# Nanobody design against an Xre-family antitoxin

The starting design was a nanobody (VHH) that the modelling could not seat with confidence anywhere on its target, the antitoxin component of a toxin-antitoxin system (Xre family, from Bacillota). The target sequence may represent just one domain of the protein. All structures and binding outcomes here were computed, and none came from an experiment.

Target sequence: MLTQLGIFLRKLRLDCGEIMKEMATKLDVSSSFLSAVENGKKKMPESWYDTIVNLYNLDKEKQDELMTAIEESQKSLEINLEDLSKEKKRLAFSFARELENMNKEEVDKMKIFFKKDGE

Starting nanobody: QVQLQESGGGLVQPGGSLRLSCAASGDISGILYMGWYRQSPGKQRELVATIDDDGDTDHVYSVKGRFTISRENAKNAWYLQMNSLKPEDTGVYYCHAVDEYGPGSWGQGTQVTVSS

Predicted starting complex, target first:
């Protein structure tokens, strides 16, 4: 099943006239690994955001589109709790537990709280 | 952040065998994928075989049935068993780790020479 990241990457290849092998070669991975990432079977390496932006000279609009596609393709989020205070660990667990049940108003409040760039 | 070291290369006759090793040190917790690449004289570096963090392997057609990639989790090591070696397998072999958090790492390479 193709993820939003997979849709973005396939469209990018079409726009550039590339086949999957060519993109995989630029990323120093096999076509099989690239396909697995596109289908959500494997995690996307974090370095791929910057690498893809630079390899394909993405403008700001395409950069934002790529970031959104990455975020929407994630099925889970891992947070390392080892170095967090007891208070921060409790907050993380509370947030994770409540997130699925937040209504639109609560979500909008959290967006405002976490917004740092004003956009 | 991950350091990789290849070993096991050498000179071998056609039809012979070699086992390459890739040892990883440093912060290995983010390794998603390991690949063996080779660079023949005058050519671009090319993929040979891969193994991911689930242990799934893939081999390029020219080495399928002759080469086998594997890993030993207890030692943070990966191997390339190369059987039925041919002169066209001659080259510098590199291991490459794709890391979840960083740009990945390359080893320094180990020379494999197949000649009579």
């Amino acid at each position: 099943m193709l993820t939003q990241l997979g849709i973005f990457l396939r469209k990018l290849r079409l726009d550039c006239g590339e086949i999957m092998k060519e993109m995989a070669t630029k990323l120093d991975v096999s076509s099989s690994f690239l396909s697995a990432v596109e289908n959500g079977k494997k995690k996307m390496p974090e370095s791929w955001y910057d690498t893809i932006v630079n390899l394909y000279n993405l403008d700001k609009e395409k950069q934002d589109e790529l970031m959104t596609a990455i975020e929407e393709s994630q099925k889970s989020l891992e947070i390392n709790l080892e170095d967090l205070s007891k208070e921060k660990k409790r907050l993380a667990f509370s947030f994770a537990r409540e997130l699925e049940n937040m209504n639109k108003e609560e979500v909008d409040k959290m967006k405002i709280f976490f917004k740092k760039d004003g956009e | 952040q991950v350091q990789l070291q290849e070993s096991g290369g050498g000179l071998v006759q056609p039809g012979g065998s070699l086992r390459l090793s890739c040892a990883a040190s440093g912060d290995i917790s983010g390794i998603l994928y390991m690949g063996w690449y080779r660079q023949s004289p005058g050519k671009q570096r090319e993929l040979v075989a891969t193994i991911d963090d689930d242990g799934d392997t893939d081999h390029v057609y020219s080495v399928k049935g002759r080469f086998t990639i594997s890993r030993e989790n207890a030692k943070n090591a990966w191997y390339l068993q190369m059987n039925s070696l041919k002169p066209e397998d001659t080259g510098v072999y590199y291991c490459h780790a794709v890391d979840e958090y960083g740009p990945g790492s390359w080893g320094q390479g180990t020379q494999v020479t197949v000649s009579s």

Residues are numbered sequentially along each chain, without an antibody numbering scheme. Each round mutated the best design so far, called the reference.

## Round 1: V98->T

V98->T, in the nanobody's CDR3, scored below the starting design. Threonine kept roughly the shape of valine while replacing a methyl group with a hydroxyl. Neither version had a reliable pose, so no contact could explain the drop, and V98 stayed.

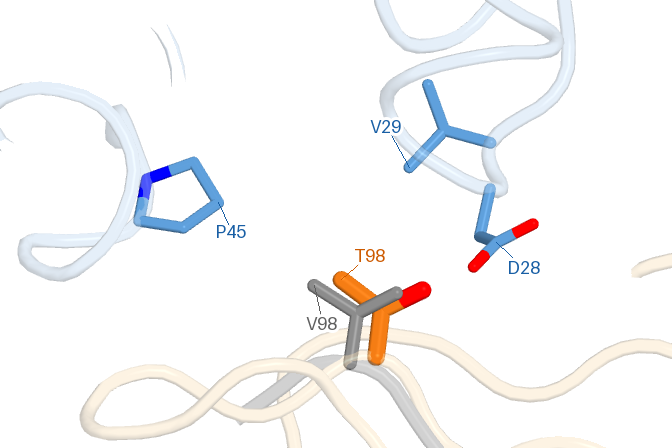
V98->T near target D28, V29 and P45, with the old side chain in gray, the new one in orange and target residues in blue. These views use one predicted model apiece and draw its polar contacts as dashes; the description keeps to bonds found in a majority of the models.

## Round 2: P103->F

With P103->F, further along CDR3, the nanobody was expected to be a weaker binder. The mutation traded a backbone-constraining proline for a large aromatic side chain. The placement remained uncertain, leaving the cause open, and the starting design was still the reference.

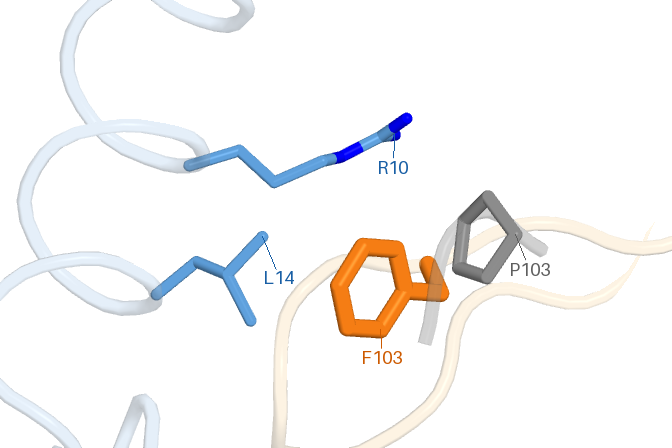
P103->F near target R10 and L14, with the old binder laid onto the new pose.

## Round 3: E100->L/Y101->R

The CDR3 pair E100->L/Y101->R was predicted to bind more tightly and became the reference. A defined pose now emerged. L100 packed against target K43 and formed a backbone-to-backbone hydrogen bond with target E46, while R101 lay against that same glutamate.

Leucine can rest on the hydrocarbon stem of a lysine, and removing an acid while adding a base may have suited the surroundings of target E46. Because the mutations arrived together, neither could be credited alone.

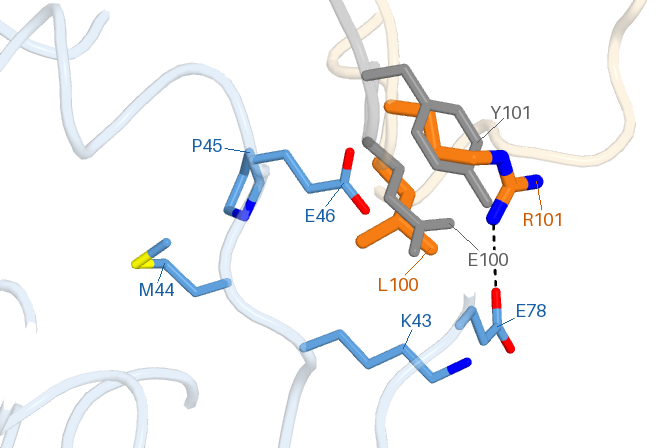
E100->L/Y101->R beside target K43, M44, P45, E46 and E78.

## Round 4: L100->V/R101->G

L100->V/R101->G scored far below the reference and was dropped. The pose that had held L100 against target K43 and R101 against target E46 was no longer dependable. Valine has less reach than leucine, and glycine removes the side chain and loosens the backbone. Either change could have unsettled this part of CDR3.

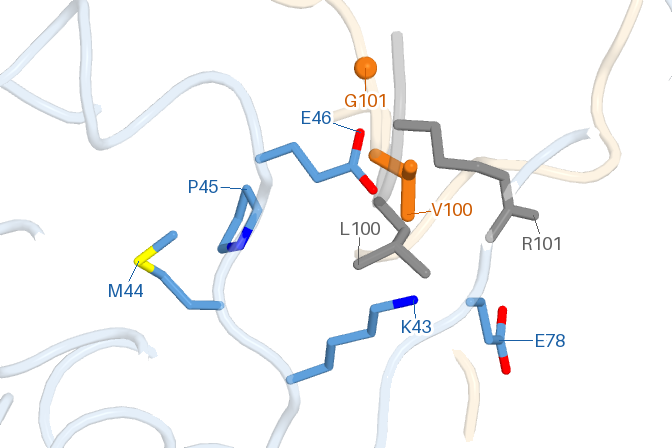
L100->V/R101->G beside target K43, M44, P45, E46 and E78.

## Round 5: Y33->F/L100->T

Weaker binding was predicted for Y33->F/L100->T, which changed CDR1 and CDR3 together. In the reference, nanobody Y33 packed on target V29 and F33 and hydrogen-bonded to the backbone of target S30. Phenylalanine lacked the hydroxyl for that bond, while threonine offered target K43 a shorter, more polar partner than leucine. The variant had no clear placement, and the two effects could not be separated. Neither mutation was kept.

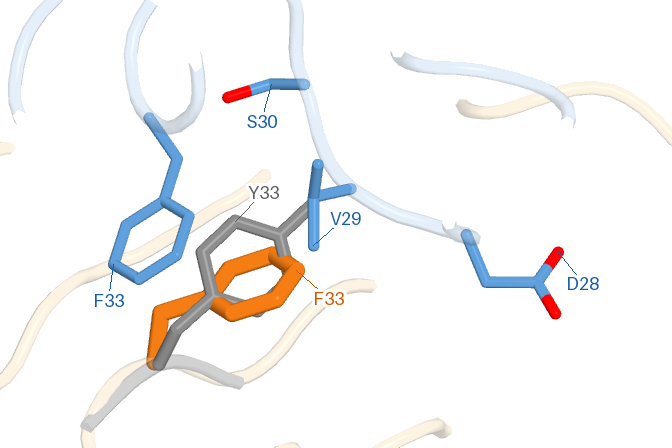
Y33->F near target D28, V29, S30 and F33.

## Round 6: Y33->K

Y33->K alone was expected to make a much weaker binder and was set aside. A flexible, positively charged chain replaced the ring that had rested on target V29 and F33, and the pose became uncertain. Lysine can donate hydrogen bonds but cannot accept them, so it may have been a poor partner for the backbone around target S30.

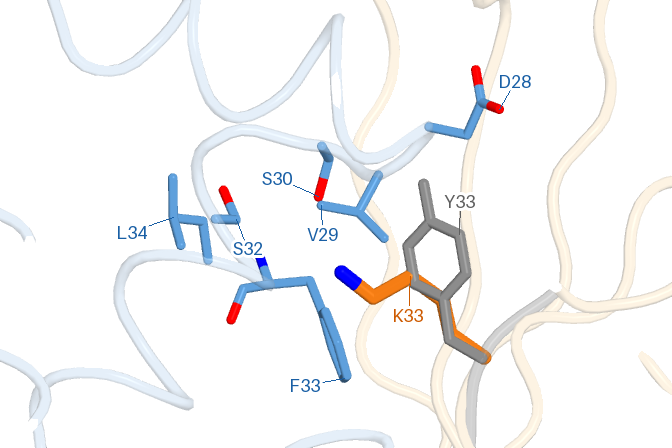
Y33->K near target D28, V29, S30, S32, F33 and L34, with the variant laid onto the earlier design's pose.

## Round 7: D54->L

In CDR2, D54->L was predicted to bind far more weakly. D54 had formed a salt bridge with K42 in a target loop, a pairing that leucine could not make, and the variant lacked a trustworthy pose. As a single mutation, it gave good reason to infer that the acid mattered here. D54 was retained.

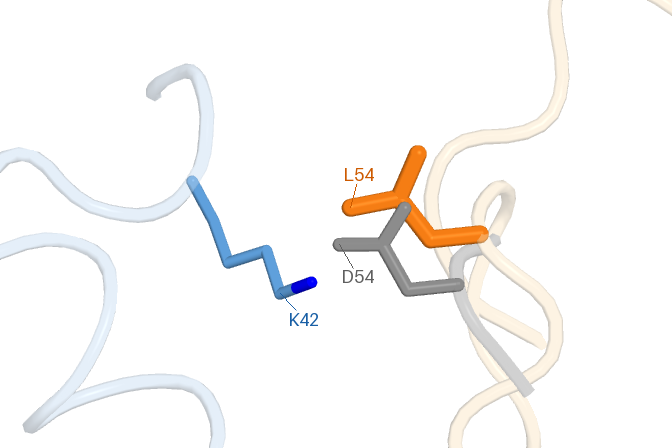
D54->L next to target K42.

## Round 8: R101->K

R101->K scored about level with the reference, which kept its arginine. Lysine still packed on target E46 and added a salt bridge to target E78, while nanobody L32 lost its contact with target K43. Either long, basic side chain appeared to suit this acidic neighborhood, and the extra bridge brought no net gain.

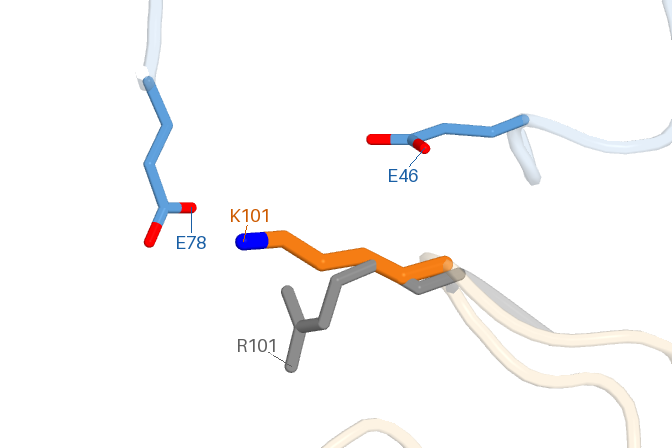
R101->K with target E46 and E78.

## Round 9: D99->K

The CDR3 charge reversal D99->K was expected to give a stronger binder and was carried forward. Both residues only grazed target P45, and nanobody L32 lost its packing on target K43, so direct contacts did not explain the gain. One possibility was that removing a negative charge helped a loop that bound near target E46.

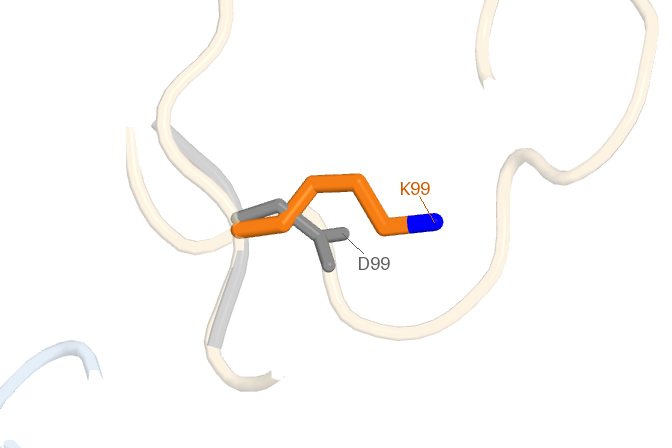
D99->K, with no target residue close enough to be drawn.

## Round 10: K99->F

Predicted binding was essentially unchanged by K99->F, so K99 stayed. Phenylalanine likewise only brushed target P45, and nanobody L32 regained its contact with target K43. Since a neutral aromatic did as well as lysine, the previous gain probably owed more to losing aspartate than to adding positive charge. The L32 contact had come and gone without tracking the outcomes.

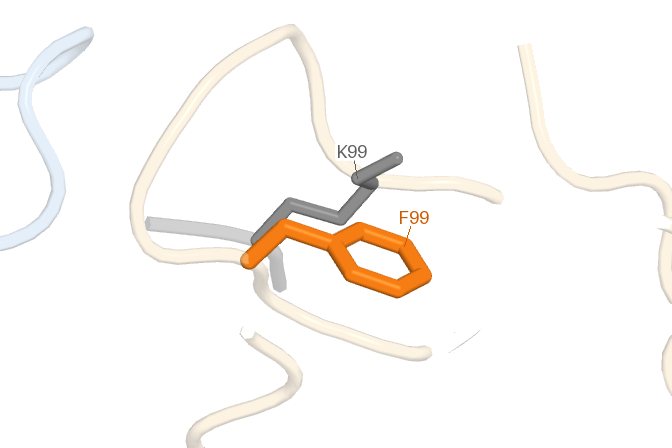
K99->F, with no target residue near enough to appear.

## Round 11: D58->H/L100->R

D58->H/L100->R scored far below the reference and was discarded. D58, in CDR2, had hydrogen-bonded to S32 in a target helix, and L100 had packed on target K43. The variant could not be placed reliably. Histidine may have fitted the serine poorly, or arginine may have been repelled by the lysine, but the pair did not reveal which mattered.

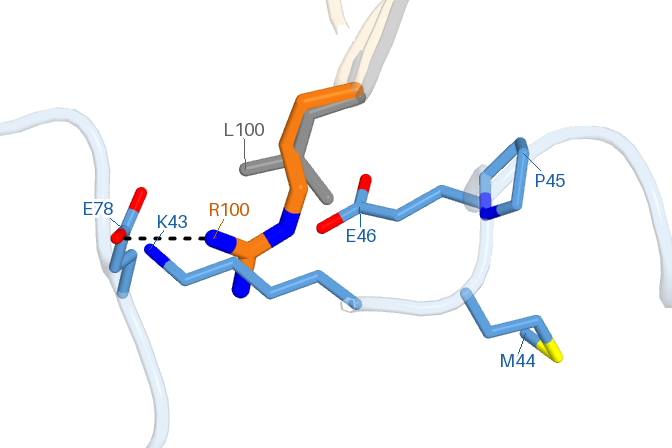
L100->R beside target K43, M44, P45, E46 and E78.

## Round 12: D53->Y/D54->Q

A much weaker binder was expected from the CDR2 pair D53->Y/D54->Q, and the reference stood. Both aspartates had formed salt bridges with target K42, and without them the pose was uncertain. Tyrosine and glutamine can hydrogen-bond but carry no negative charge. Together with round 7, this suggested that polarity alone was not enough opposite this lysine.

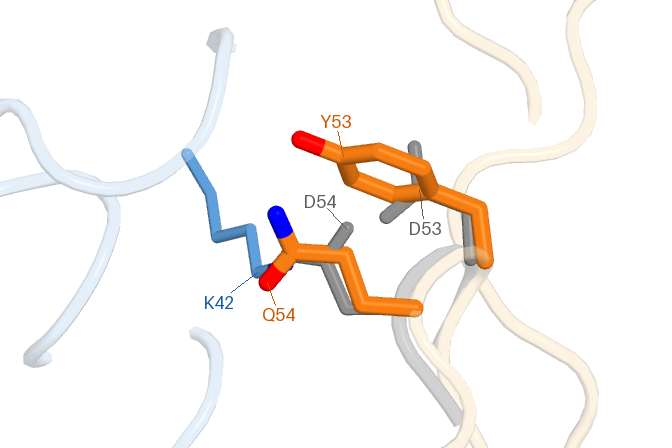
D53->Y/D54->Q near target K42, with the variant laid onto the earlier design's pose.

## Round 13: T50->L

T50->L, also in CDR2, was predicted to bind much more weakly and was not adopted. T50 had made only a glancing contact with target S30, yet the variant had no settled pose. So small a contact did not account for the loss. Leucine may have crowded the target loop or disturbed neighboring nanobody side chains.

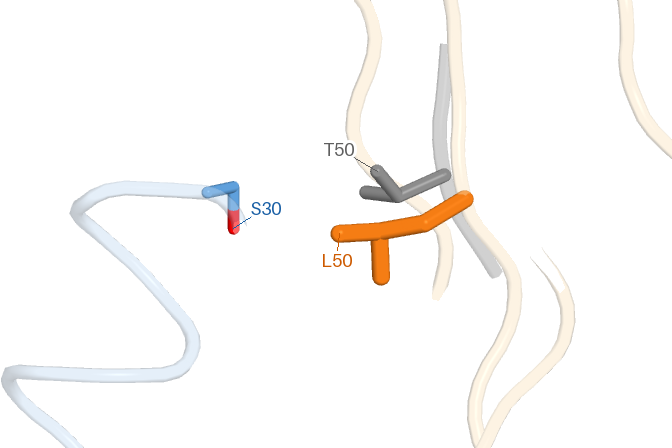
T50->L next to target S30.

## Round 14: Y33->E

Y33->E scored above the reference and replaced it. Like tyrosine, the glutamate hydrogen-bonded to the backbone of target S30 and packed on target F33, and it added a hydrogen bond to the S30 side chain. It gave up the contact with target V29. Nearby, nanobody V98 shifted from target P45 onto target V29 and F33, and nanobody T50 now packed on target S30.

Position 33 therefore did not require a ring. An oxygen able to accept a hydrogen bond seemed more useful, since tyrosine and glutamate had one while lysine and phenylalanine did not, although phenylalanine was never tried alone.

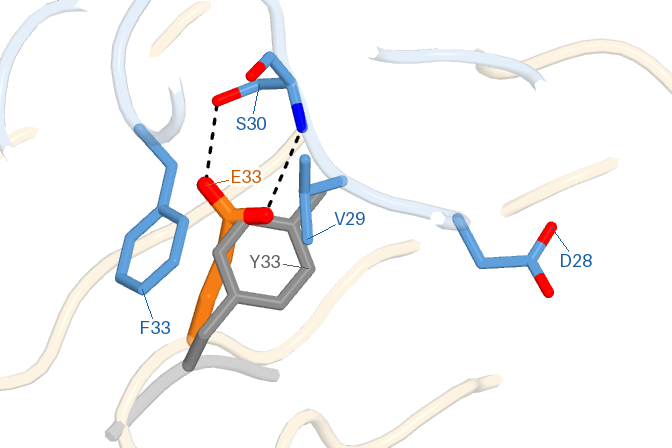
Y33->E near target D28, V29, S30 and F33.

## Round 15: D53->M/R101->N

Binding was predicted to be far weaker with D53->M/R101->N, and both mutations were dropped. Methionine made no lasting target contact where D53 had paired with target K42. Asparagine still packed on target E46 but lacked the salt bridge that R101 made there in the current reference. Nanobody V98 also lost touch with target F33. Losing charge pairing in both CDR2 and CDR3 plausibly explained the drop, though each mutation's share was unknown.

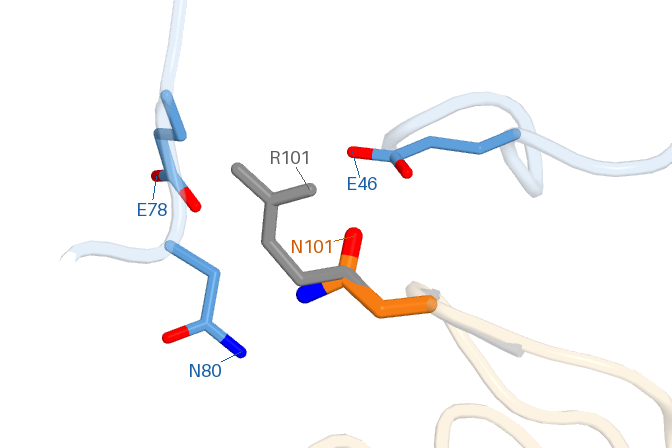
R101->N near target E46, E78 and N80.

## Round 16: V98->M

V98->M was expected to bind about as well as the reference, which was left unchanged. Methionine kept the packing on target V29 and exchanged target F33 for target P45. This nonpolar patch apparently accommodated either hydrophobic side chain, with no advantage from the extra length.

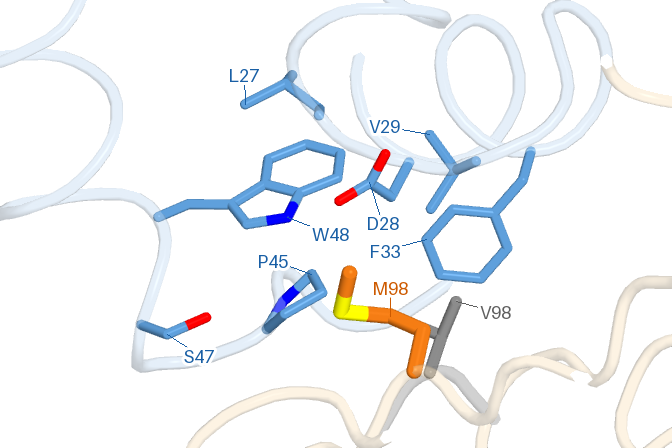
V98->M among target L27, D28, V29, F33, P45, S47 and W48.

## The resulting design

The best design came from round 14 and carried Y33->E/D99->K/E100->L/Y101->R. It scored far above the starting design, and its interface was predicted with moderate confidence.

Final nanobody: QVQLQESGGGLVQPGGSLRLSCAASGDISGILEMGWYRQSPGKQRELVATIDDDGDTDHVYSVKGRFTISRENAKNAWYLQMNSLKPEDTGVYYCHAVKLRGPGSWGQGTQVTVSS

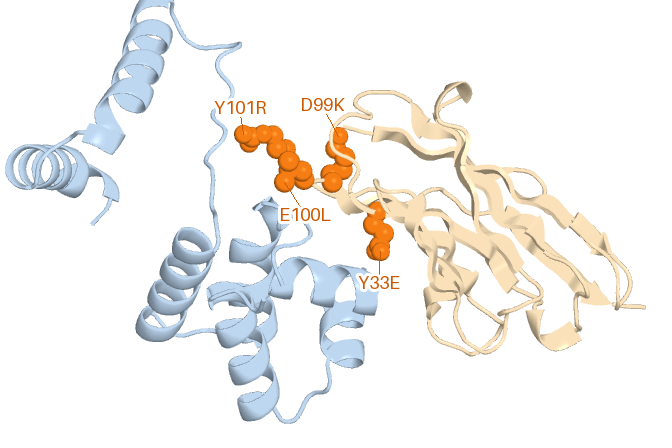
The whole final complex, with the target in pale blue, the binder in pale orange and side chains that differ from the start as orange spheres.

## What the target wants from a binder

The predictions favored acidic side chains opposite target K42, supplied by nanobody D52, D53 and D54. Every variant that neutralized D53 or D54 scored far lower, although only D54 was changed alone and D52 was never varied.

Around target S30 and S32, they favored hydrogen-bond acceptors, with nanobody E33 at the former and D58 at the latter, though D58 was only changed in a pair. Lysine at position 33 and leucine in place of the small T50 were both strongly disfavored.

In CDR3, the favored pattern was valine or methionine at 98 against target V29, leucine at 100 against target K43, and arginine or lysine at 101 beside target E46. The evidence for leucine came entirely from paired mutations. Position 99 did better with lysine or phenylalanine than with aspartate, despite hardly meeting the target.

Other modelled contacts went untested: nanobody L32 on target F33 and P45, L47 on target S30, H96 and W106 on target D28, and a hydrogen bond from Y37 to the target D28 backbone. Overall, the predictions favored keeping CDR2 acidic and avoiding acids or short side chains at CDR3 positions 99 to 101.